# A Minibinder for SoxY, Swap by Swap

## The target

The target is SoxY, a sulfur-oxidizing protein from Alphaproteobacteria; the sequence may cover only one of its domains. SoxY proteins carry sulfur intermediates during bacterial thiosulfate oxidation.

Target sequence: MSNPRLRRRALLTLLALPWPAAAAGLQEAIRDAVGEGAFTEAGITLALPATAENGGQVPLTVQVESPQTEALHVTAIHIFATRNPTPGVASFRLTPLLARAEVQTRIRLAEHQQVIAIAVMSDGTRRRAVAEARVSTGGCLA

Every structure and outcome here is computed from modelled interfaces, not measured in a laboratory.

## The site and the starting binder

The site combines two target strands, Ser91 to Arg93 and Glu102 to Arg106, with the loop from Thr95 to Arg100. Gln57, Pro67 and Gln68 lie at its edge. It offers greasy surface at Phe92, Leu97 and Leu98, positive charge at Arg93, Arg100 and Arg106, and exposed strand backbone.

The binder is a 67-residue minibinder. Its strand 3 runs beside target Gln104 and Thr105, the next loop (Phe46 to Asn51) meets the target's loop, and helix 2 covers Leu97, Leu98 and Arg93.

Starting binder: MDIEKLLEAFFSELPNPVKFRLKKESDNVLALYMEQEEKNLEFKAFPKKDNKKDWEELLEIFKEQFQ

Predicted complex (target, then binder):
Amino acid sequence: MSNPRLRRRALLTLLALPWPAAAAGLQEAIRDAVGEGAFTEAGITLALPATAENGGQVPLTVQVESPQTEALHVTAIHIFATRNPTPGVASFRLTPLLARAEVQTRIRLAEHQQVIAIAVMSDGTRRRAVAEARVSTGGCLA
Amino acid sequence: MDIEKLLEAFFSELPNPVKFRLKKESDNVLALYMEQEEKNLEFKAFPKKDNKKDWEELLEIFKEQFQ
Repeated sequence: MSNPRLRRRALLTLLALPWPAAAAGLQEAIRDAVGEGAFTEAGITLALPATAENGGQVPLTVQVESPQTEALHVTAIHIFATRNPTPGVASFRLTPLLARAEVQTRIRLAEHQQVIAIAVMSDGTRRRAVAEARVSTGGCLA
Repeated sequence: MDIEKLLEAFFSELPNPVKFRLKKESDNVLALYMEQEEKNLEFKAFPKKDNKKDWEELLEIFKEQFQ
């Protein structure tokens, strides 16, 4: 079913990121959520604690610069954990009914890893932020 | 309209309890915190104020986060 040449194209897109190159399941999860193509890293921030005492309940905030009008708004925010068993950890649909393109939530992180937030804009552009998270003792797997 | 009553009615129809808190953020913006302890799930958003139709549409979108 899968075409290896298509997967290699997706991997080349992801190789512009400071990720482990062998994360094929992550690349598929991102492609399935947001499609293929370039990301811009401006206009989005991802905040989470540098060290989480409870890996089962890691707080995070994603903020996207957006007017949140019908003409231009964030349609979705997707959050990935680069070393979780299932990389897609949360997805949120946003609309112009929200005044801010901001999400505050808690996620499960299996271990020390990178967290990726991707915002899809109504004009088809995609913004990406990456942050590193460390999990101390007692963390739980999602 | 009474937004808190609308939220109570909507979240009471879900299979798992959702606690919420609502406060004024600015003149036309609210801060809405939602938590579902059984799913270990929380979500905070900033809806625009407000008519009932807009809120019902927004809550159907938030339902995707809660079961």

Each candidate below changes the incumbent, the best design so far.

## Phe46→Leu with Leu58→Lys

What happens when two greasy contacts change together? In the binder's loop, Phe46 packs on target Arg100 and Glu102, and its backbone bonds with that of Ala99. On helix 2, Leu58 packs on target Leu97 and Leu98.

Result: The pair is predicted to impair binding severely, and the incumbent stays. The model gives no trustworthy pose, so new contacts can't be read. A likely factor is Lys58, which would set a charge against two leucines, but the swaps aren't separated.

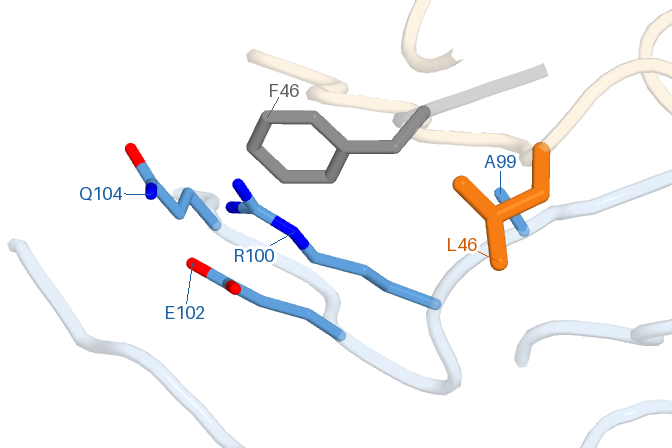
Close-up of Phe46→Leu laid onto the earlier design's pose, with the old side chain gray, the new one orange, and target Ala99, Arg100, Glu102 and Gln104 blue. Each close-up shows one of several predicted models, with close polar atoms joined by dashes; only those that persist from model to model count as bonds in the text.

## Lys49→Pro

Can a loop residue matter without touching the target? Binder Lys49 has no steady target contact, though its neighbor Lys48 has several.

Result: This single swap is predicted to impair binding by a wide margin, so Lys49 remains. Again the pose is too uncertain to interpret. Proline is rigid and may disturb the loop around it; that is an inference, not something the contacts show.

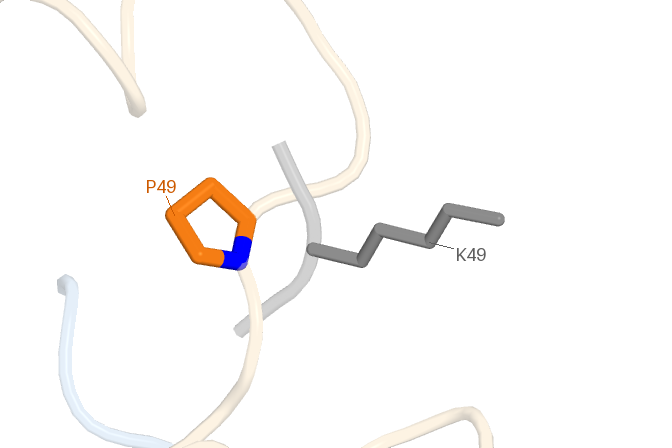
Close-up of Lys49→Pro laid onto the earlier design's pose, with no target residue near enough to draw.

## Gln36→Asn with Phe66→Leu

How much can change away from the interface? Gln36 on strand 2 and Phe66 on helix 2 both lack steady target contacts.

Result: Together they are predicted to improve binding, and both join the incumbent. Neither new residue touches the target, and binder Ile61 even loses its packing on target Thr95. The contacts don't explain the gain, nor which swap matters.

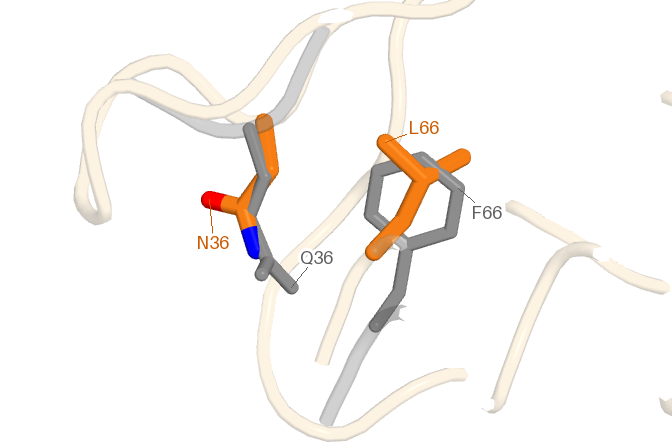
Close-up of Gln36→Asn and Phe66→Leu, with no target residue near enough to draw.

## Asn51→Phe with Ile61→Asp

What if a polar loop residue turns aromatic while a greasy helix residue turns acidic? Asn51's side chain hydrogen-bonds to the backbone of target Leu97 and packs there. Ile61, on helix 2, packs on target Arg93.

Result: A large loss is predicted: the pair would impair binding, and neither swap is kept. No dependable pose emerges. Phenylalanine can't supply asparagine's side-chain hydrogen bond, which may contribute, but the two effects can't be divided.

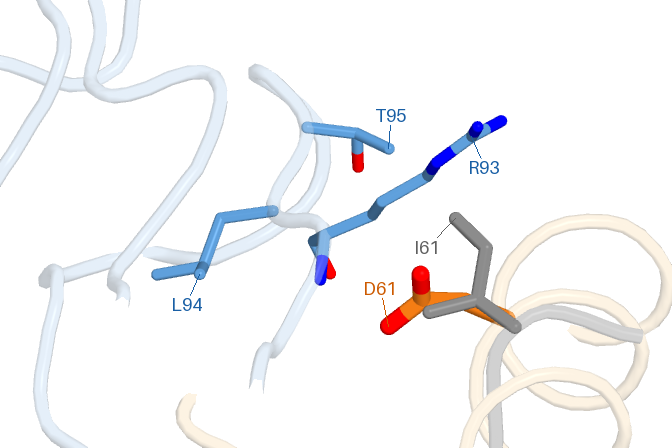
Close-up of Ile61→Asp, with target Arg93, Leu94 and Thr95.

## Asn40→Met with Glu42→Val

Can strand 3 trade polar side chains for greasy ones? Asn40 hydrogen-bonds to target Gln57 and packs on it. Glu42 forms a salt bridge with target Arg106 and packs on it, while its backbone bonds to Thr105.

Result: The candidate is predicted to impair binding, and the incumbent holds. The pose shifts: Met40 now meets Thr105 and Arg106, while Val42 meets Gln104. Binder Glu35 picks up a salt bridge with Arg106, but Lys44 loses its contacts with Gln104 and Phe46 its backbone bond with Ala99. Probably the greasy pair can't replace the lost polar contacts, though neither swap is isolated.

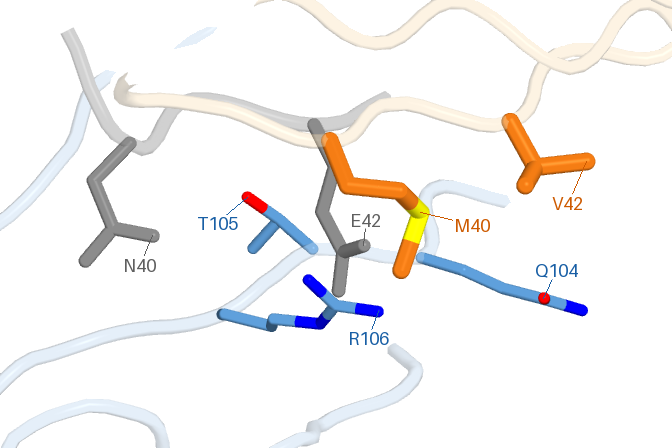
Close-up of Glu42→Val and Asn40→Met, the old binder laid onto the new pose, with target Gln104, Thr105 and Arg106.

## Leu58→Tyr

Would an aromatic ring serve helix 2 better at this position? Leu58 packs on target Leu97 and Leu98.

Result: Alone, this swap is predicted to impair binding, so Leu58 stays. Tyr58 still packs on both leucines, but the loop nearby suffers: Lys48 loses Leu98, and Asn51 loses its hydrogen bond and packing at Leu97. The likely reason is size, with the larger ring crowding its neighbors.

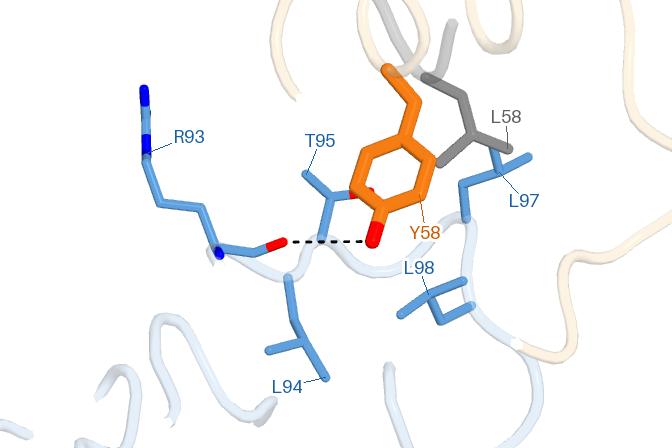
Close-up of Leu58→Tyr, with target Arg93, Leu94, Thr95, Leu97 and Leu98.

## Glu25→Trp with Asp54→Met

Can greasy bulk replace two acids? Glu25, on strand 1, packs on target Arg100 and forms a salt bridge with it. Asp54, on helix 2, packs on target Leu97.

Result: Binding is predicted to be impaired, and both acids remain. Trp25 still packs on Arg100 and Met54 on Leu97, but the salt bridge is gone. Elsewhere, Lys44 loses its backbone bond with Gln104, and Asn51 its contacts with Leu97. A neutral ring can't pair with arginine's charge as glutamate does, a plausible partial reason for this joint result.

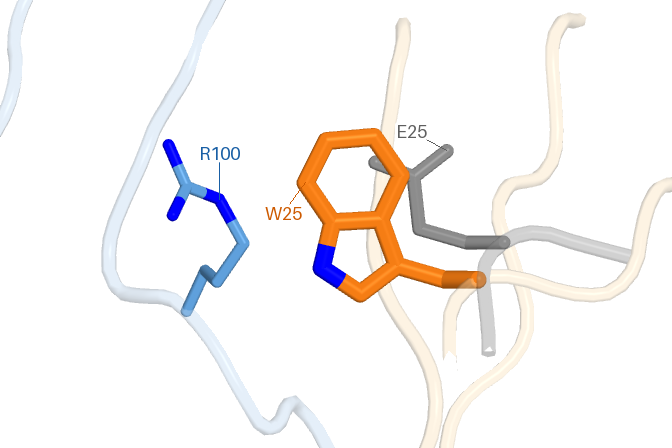
Close-up of Glu25→Trp, with target Arg100.

## Asp50→Glu

Does one extra carbon matter in the loop? Asp50 has no steady target contact; neighboring Asn51 bonds to and packs on target Leu97.

Result: The longer acid is predicted to improve binding, and Glu50 enters the incumbent. It now packs on Leu97. In exchange, Asn51 gives up its contacts there and Asn40 its packing on Gln57. The inference is simple reach: glutamate extends far enough to touch Leu97.

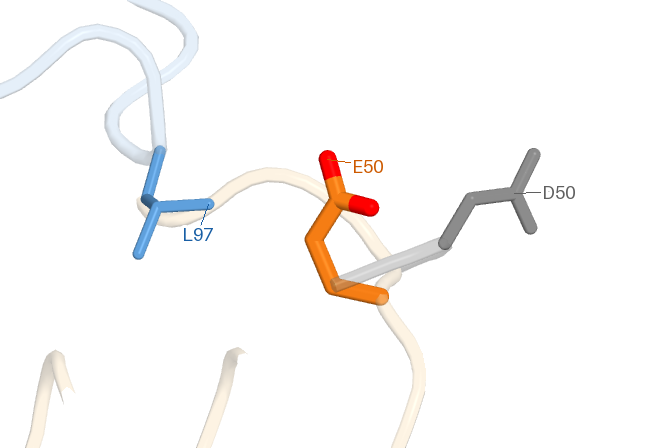
Close-up of Asp50→Glu, with target Leu97.

## Phe43→Trp with Leu58→Phe

What do two larger aromatic side chains do? Phe43, on strand 3, packs on target Phe92 and Thr105. Leu58 again covers target Leu97 and Leu98.

Result: Here binding is predicted to be heavily impaired, and the incumbent is unchanged. Trp43 keeps Phe92 but loses Thr105; Phe58 keeps both leucines. On helix 2, Glu64 loses its salt bridge with Arg93 and Glu57 its packing on Leu97, while Gln65 gains Arg93. Excess bulk is a reasonable suspect, though the share of each swap is unknown.

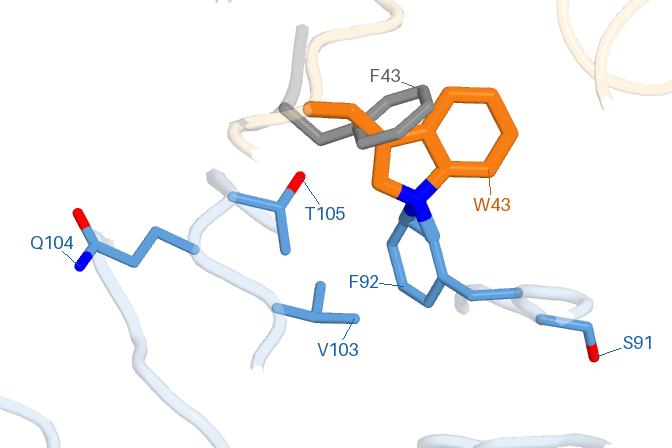
Close-up of Phe43→Trp, with target Ser91, Phe92, Val103, Gln104 and Thr105.

## Phe43→Thr with Lys48→Val

What if both residues become smaller? Phe43 packs on target Phe92 and Thr105. In the loop, Lys48's side chain hydrogen-bonds to the backbone of Gln68 and Pro96, its backbone pairs with that of Leu97, and it packs on Leu97, Leu98 and Ala99.

Result: The forecast is a steep decline, with binding predicted to be impaired and neither swap adopted. Thr43 makes only faint contact with Phe92 and Gln104. Val48 keeps the backbone pairing and Ala99, but not the side-chain bonds or the leucines. Binder Pro47 and Phe62 also lose Leu98. The smaller side chains probably cover less greasy surface, but the losses are shared between two swaps.

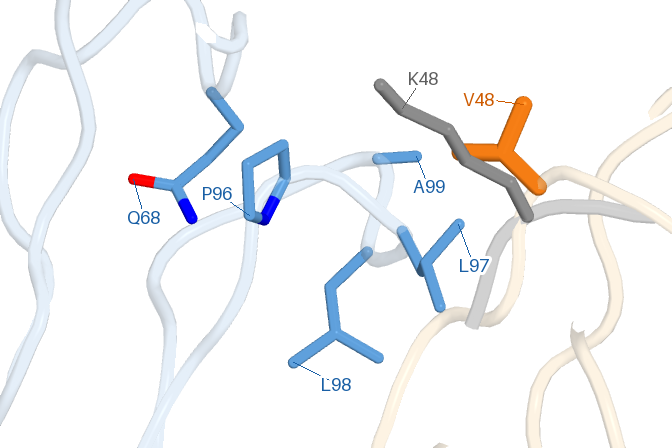
Close-up of Lys48→Val, with target Gln68, Pro96, Leu97, Leu98 and Ala99.

## Glu42→Gln with Glu57→Leu

Are both negative charges needed? Glu42 pairs with target Arg106, and its backbone bonds to Thr105. Glu57, on helix 2, packs on target Leu97.

Result: Binding is predicted to be neither improved nor impaired to any real degree, so the incumbent stays. Gln42 loses the salt bridge but gains a side-chain bond to Arg106's backbone, keeping its other contacts. Leu57 only grazes Leu97. Glutamine's polarity may offset the missing charge, though opposing effects could also be hidden in the pair.

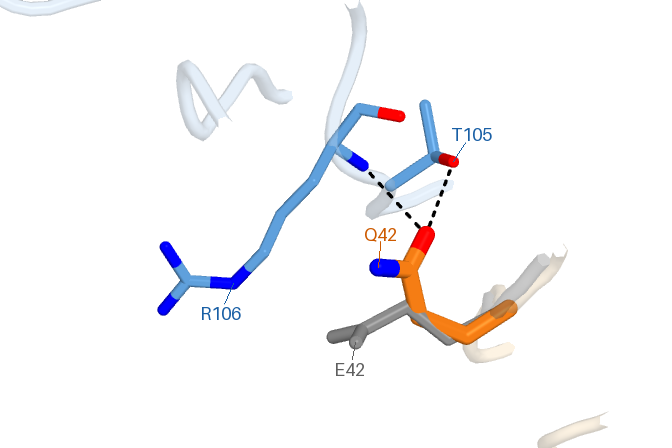
Close-up of Glu42→Gln, with target Thr105 and Arg106.

## Leu7→Ile

Does a subtle change on helix 1 reach the interface? Leu7 has no steady target contact.

Result: Binding is predicted to stay about level, and Leu7 is retained. Ile7 doesn't touch the target either. The two side chains are similarly sized and equally greasy, which fits the flat outcome.

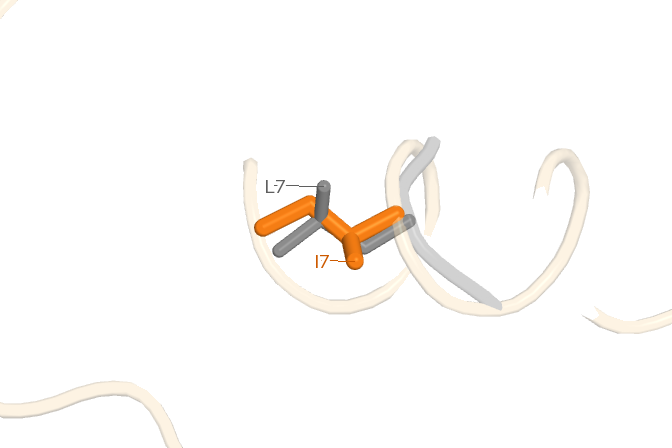
Close-up of Leu7→Ile, with no target residue near enough to draw.

## Glu50→Asp with Glu57→Asp

What if two glutamates are each shortened by one carbon? Glu50 in the loop and Glu57 on helix 2 both pack on target Leu97.

Result: The shorter acids are predicted to impair binding, and both glutamates stay. Neither aspartate keeps its Leu97 contact, though binder Glu25 gains packing on Arg100. Lost reach is the likely cause. Asp50→Glu, tested alone, already favors glutamate at 50; what Asp57 adds is unclear.

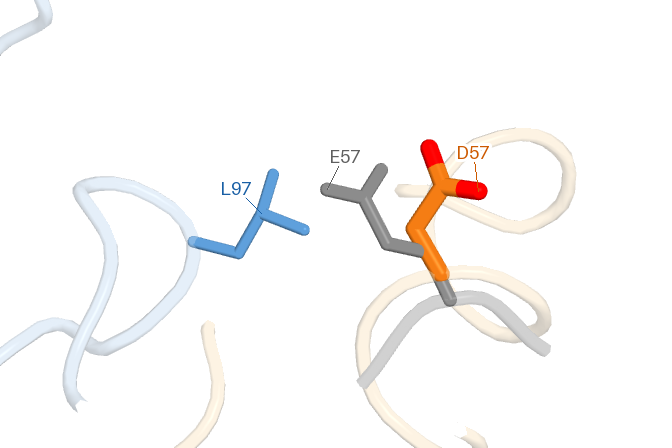
Close-up of Glu57→Asp, with target Leu97.

## Phe43→Thr with Pro47→Phe

Can an aromatic ring move from the strand to the loop? Phe43 packs on target Phe92 and Thr105, and Pro47 on Leu98.

Result: The candidate is predicted to impair binding drastically; Phe43 and Pro47 remain. With no reliable pose, the contacts can't explain why. Losing the ring at 43 may hurt, but Pro47→Phe is a confounding change.

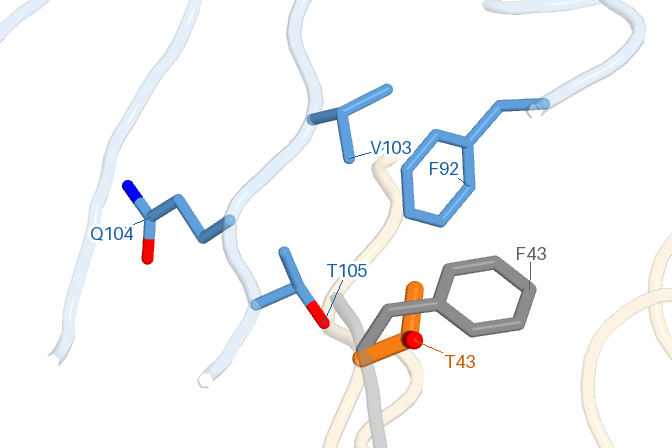
Close-up of Phe43→Thr, with target Phe92, Val103, Gln104 and Thr105.

## Phe46→Pro with Pro47→Phe

What if these neighbors exchange identities? Phe46 packs on target Arg100 and Glu102 and pairs its backbone with Ala99; Pro47 packs on Leu98.

Result: A major setback is predicted, with binding impaired and the incumbent kept. Oddly, Pro46 and Phe47 retain all the listed contacts of the residues they replace, and only Glu57's packing on Leu97 disappears. The contacts don't account for so large a drop.

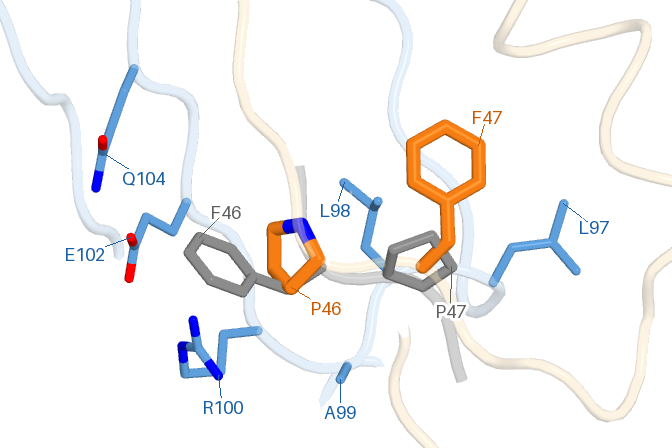
Close-up of Phe46→Pro and Pro47→Phe, with target Leu97, Leu98, Ala99, Arg100, Glu102 and Gln104.

## Asn28→Gly with Lys49→Pro

Does the background change how proline behaves at 49? Neither Asn28 on strand 2 nor Lys49 in the loop has a steady target contact.

Result: This pair is predicted to improve binding, and both swaps are carried forward. Pro49 just grazes Leu97, and Gly28 touches nothing. Nearby, the salt bridge to Arg100 passes from Glu25 to Asp27, and Val29 moves its packing from Ala99 to Arg100, while Pro47 loses Leu98. Glycine's flexibility may permit some of this rearrangement. Proline alone fared badly earlier, but the incumbent has changed since, so Gly28 can't be given sole credit.

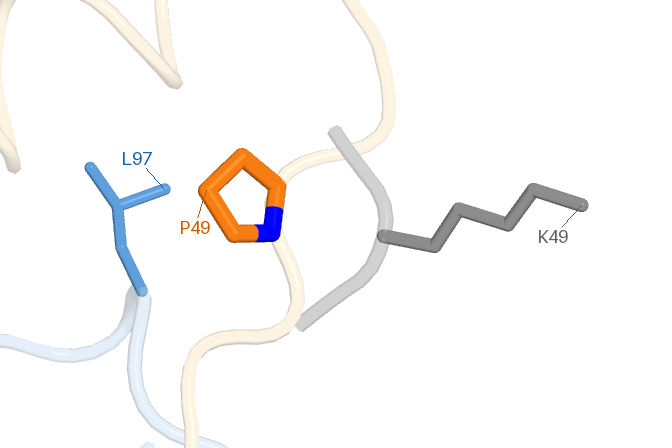
Close-up of Lys49→Pro, with target Leu97.

## Pro15→Lys with Asn16→Tyr

Do changes in a distant loop register? Pro15 and Asn16 both lack steady target contacts.

Result: Predicted binding is essentially unaltered, and the incumbent stands. Lys15 and Tyr16 make no steady contact either, consistent with a region outside the interface.

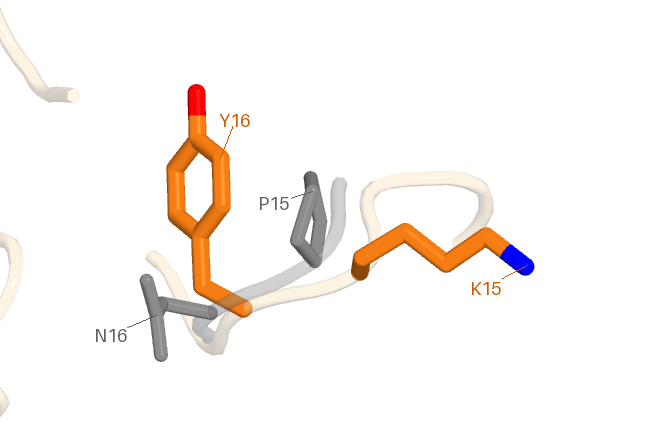
Close-up of Pro15→Lys and Asn16→Tyr, with no target residue near enough to draw.

## Tyr33→Arg

What does a positive charge do on strand 2? Tyr33 has no steady target contact.

Result: Little changes: binding is predicted to be about as strong as before, and Tyr33 stays. Arg33 finds no steady partner, which probably explains why its charge has little effect.

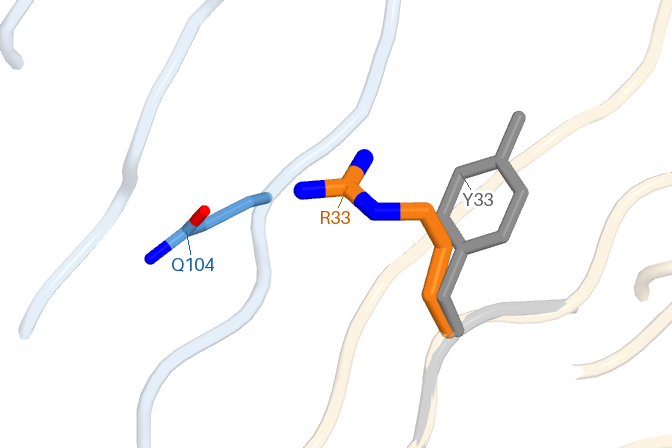
Close-up of Tyr33→Arg, with target Gln104.

## The final design

The best design carries Gln36→Asn, Phe66→Leu, Asp50→Glu, Asn28→Gly and Lys49→Pro. It is predicted to improve binding greatly over the start, with a confidently modelled interface.

Final binder: MDIEKLLEAFFSELPNPVKFRLKKESDGVLALYMENEEKNLEFKAFPKPENKKDWEELLEIFKEQLQ

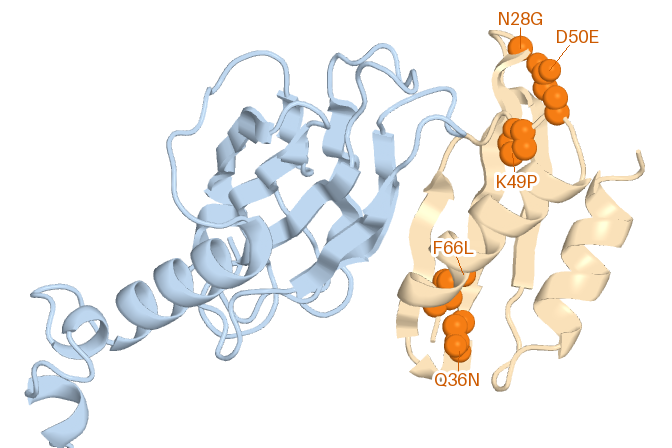
The whole final complex, target pale blue and binder pale orange, with side chains that differ from the start as orange spheres.

## What this target wants from a binder

The predictions favor a compact greasy side chain at 58, facing target Leu97 and Leu98: tyrosine alone impairs binding, and lysine and phenylalanine appear only in failing pairs. They also favor phenylalanine at 43, against target Phe92 and Thr105, and at 46, against Arg100 and Glu102. Every replacement there fails, though always beside another swap.

Acids suit the target's arginines. Glu64 pairs with Arg93, Glu42 with Arg106, and Asp27, in the final design, with Arg100. The charge at 42 may not be essential, since glutamine is tolerated in a pair. Glutamate at 50 is favored over aspartate for its reach to Leu97.

In the loop, keeping Lys48 and Pro47 looks prudent, though their replacements were never tested alone. Proline at 49 depends on its surroundings. Strand 3 should keep its backbone bonds with Gln104 and Thr105.

What to avoid is extra bulk at 58, loss of the ring at 43, and greasy replacements for the polar pair at 40 and 42. Finally, residues that never touch the target can still shift the prediction, as positions 36 and 66 do together, so contacts alone are an incomplete guide.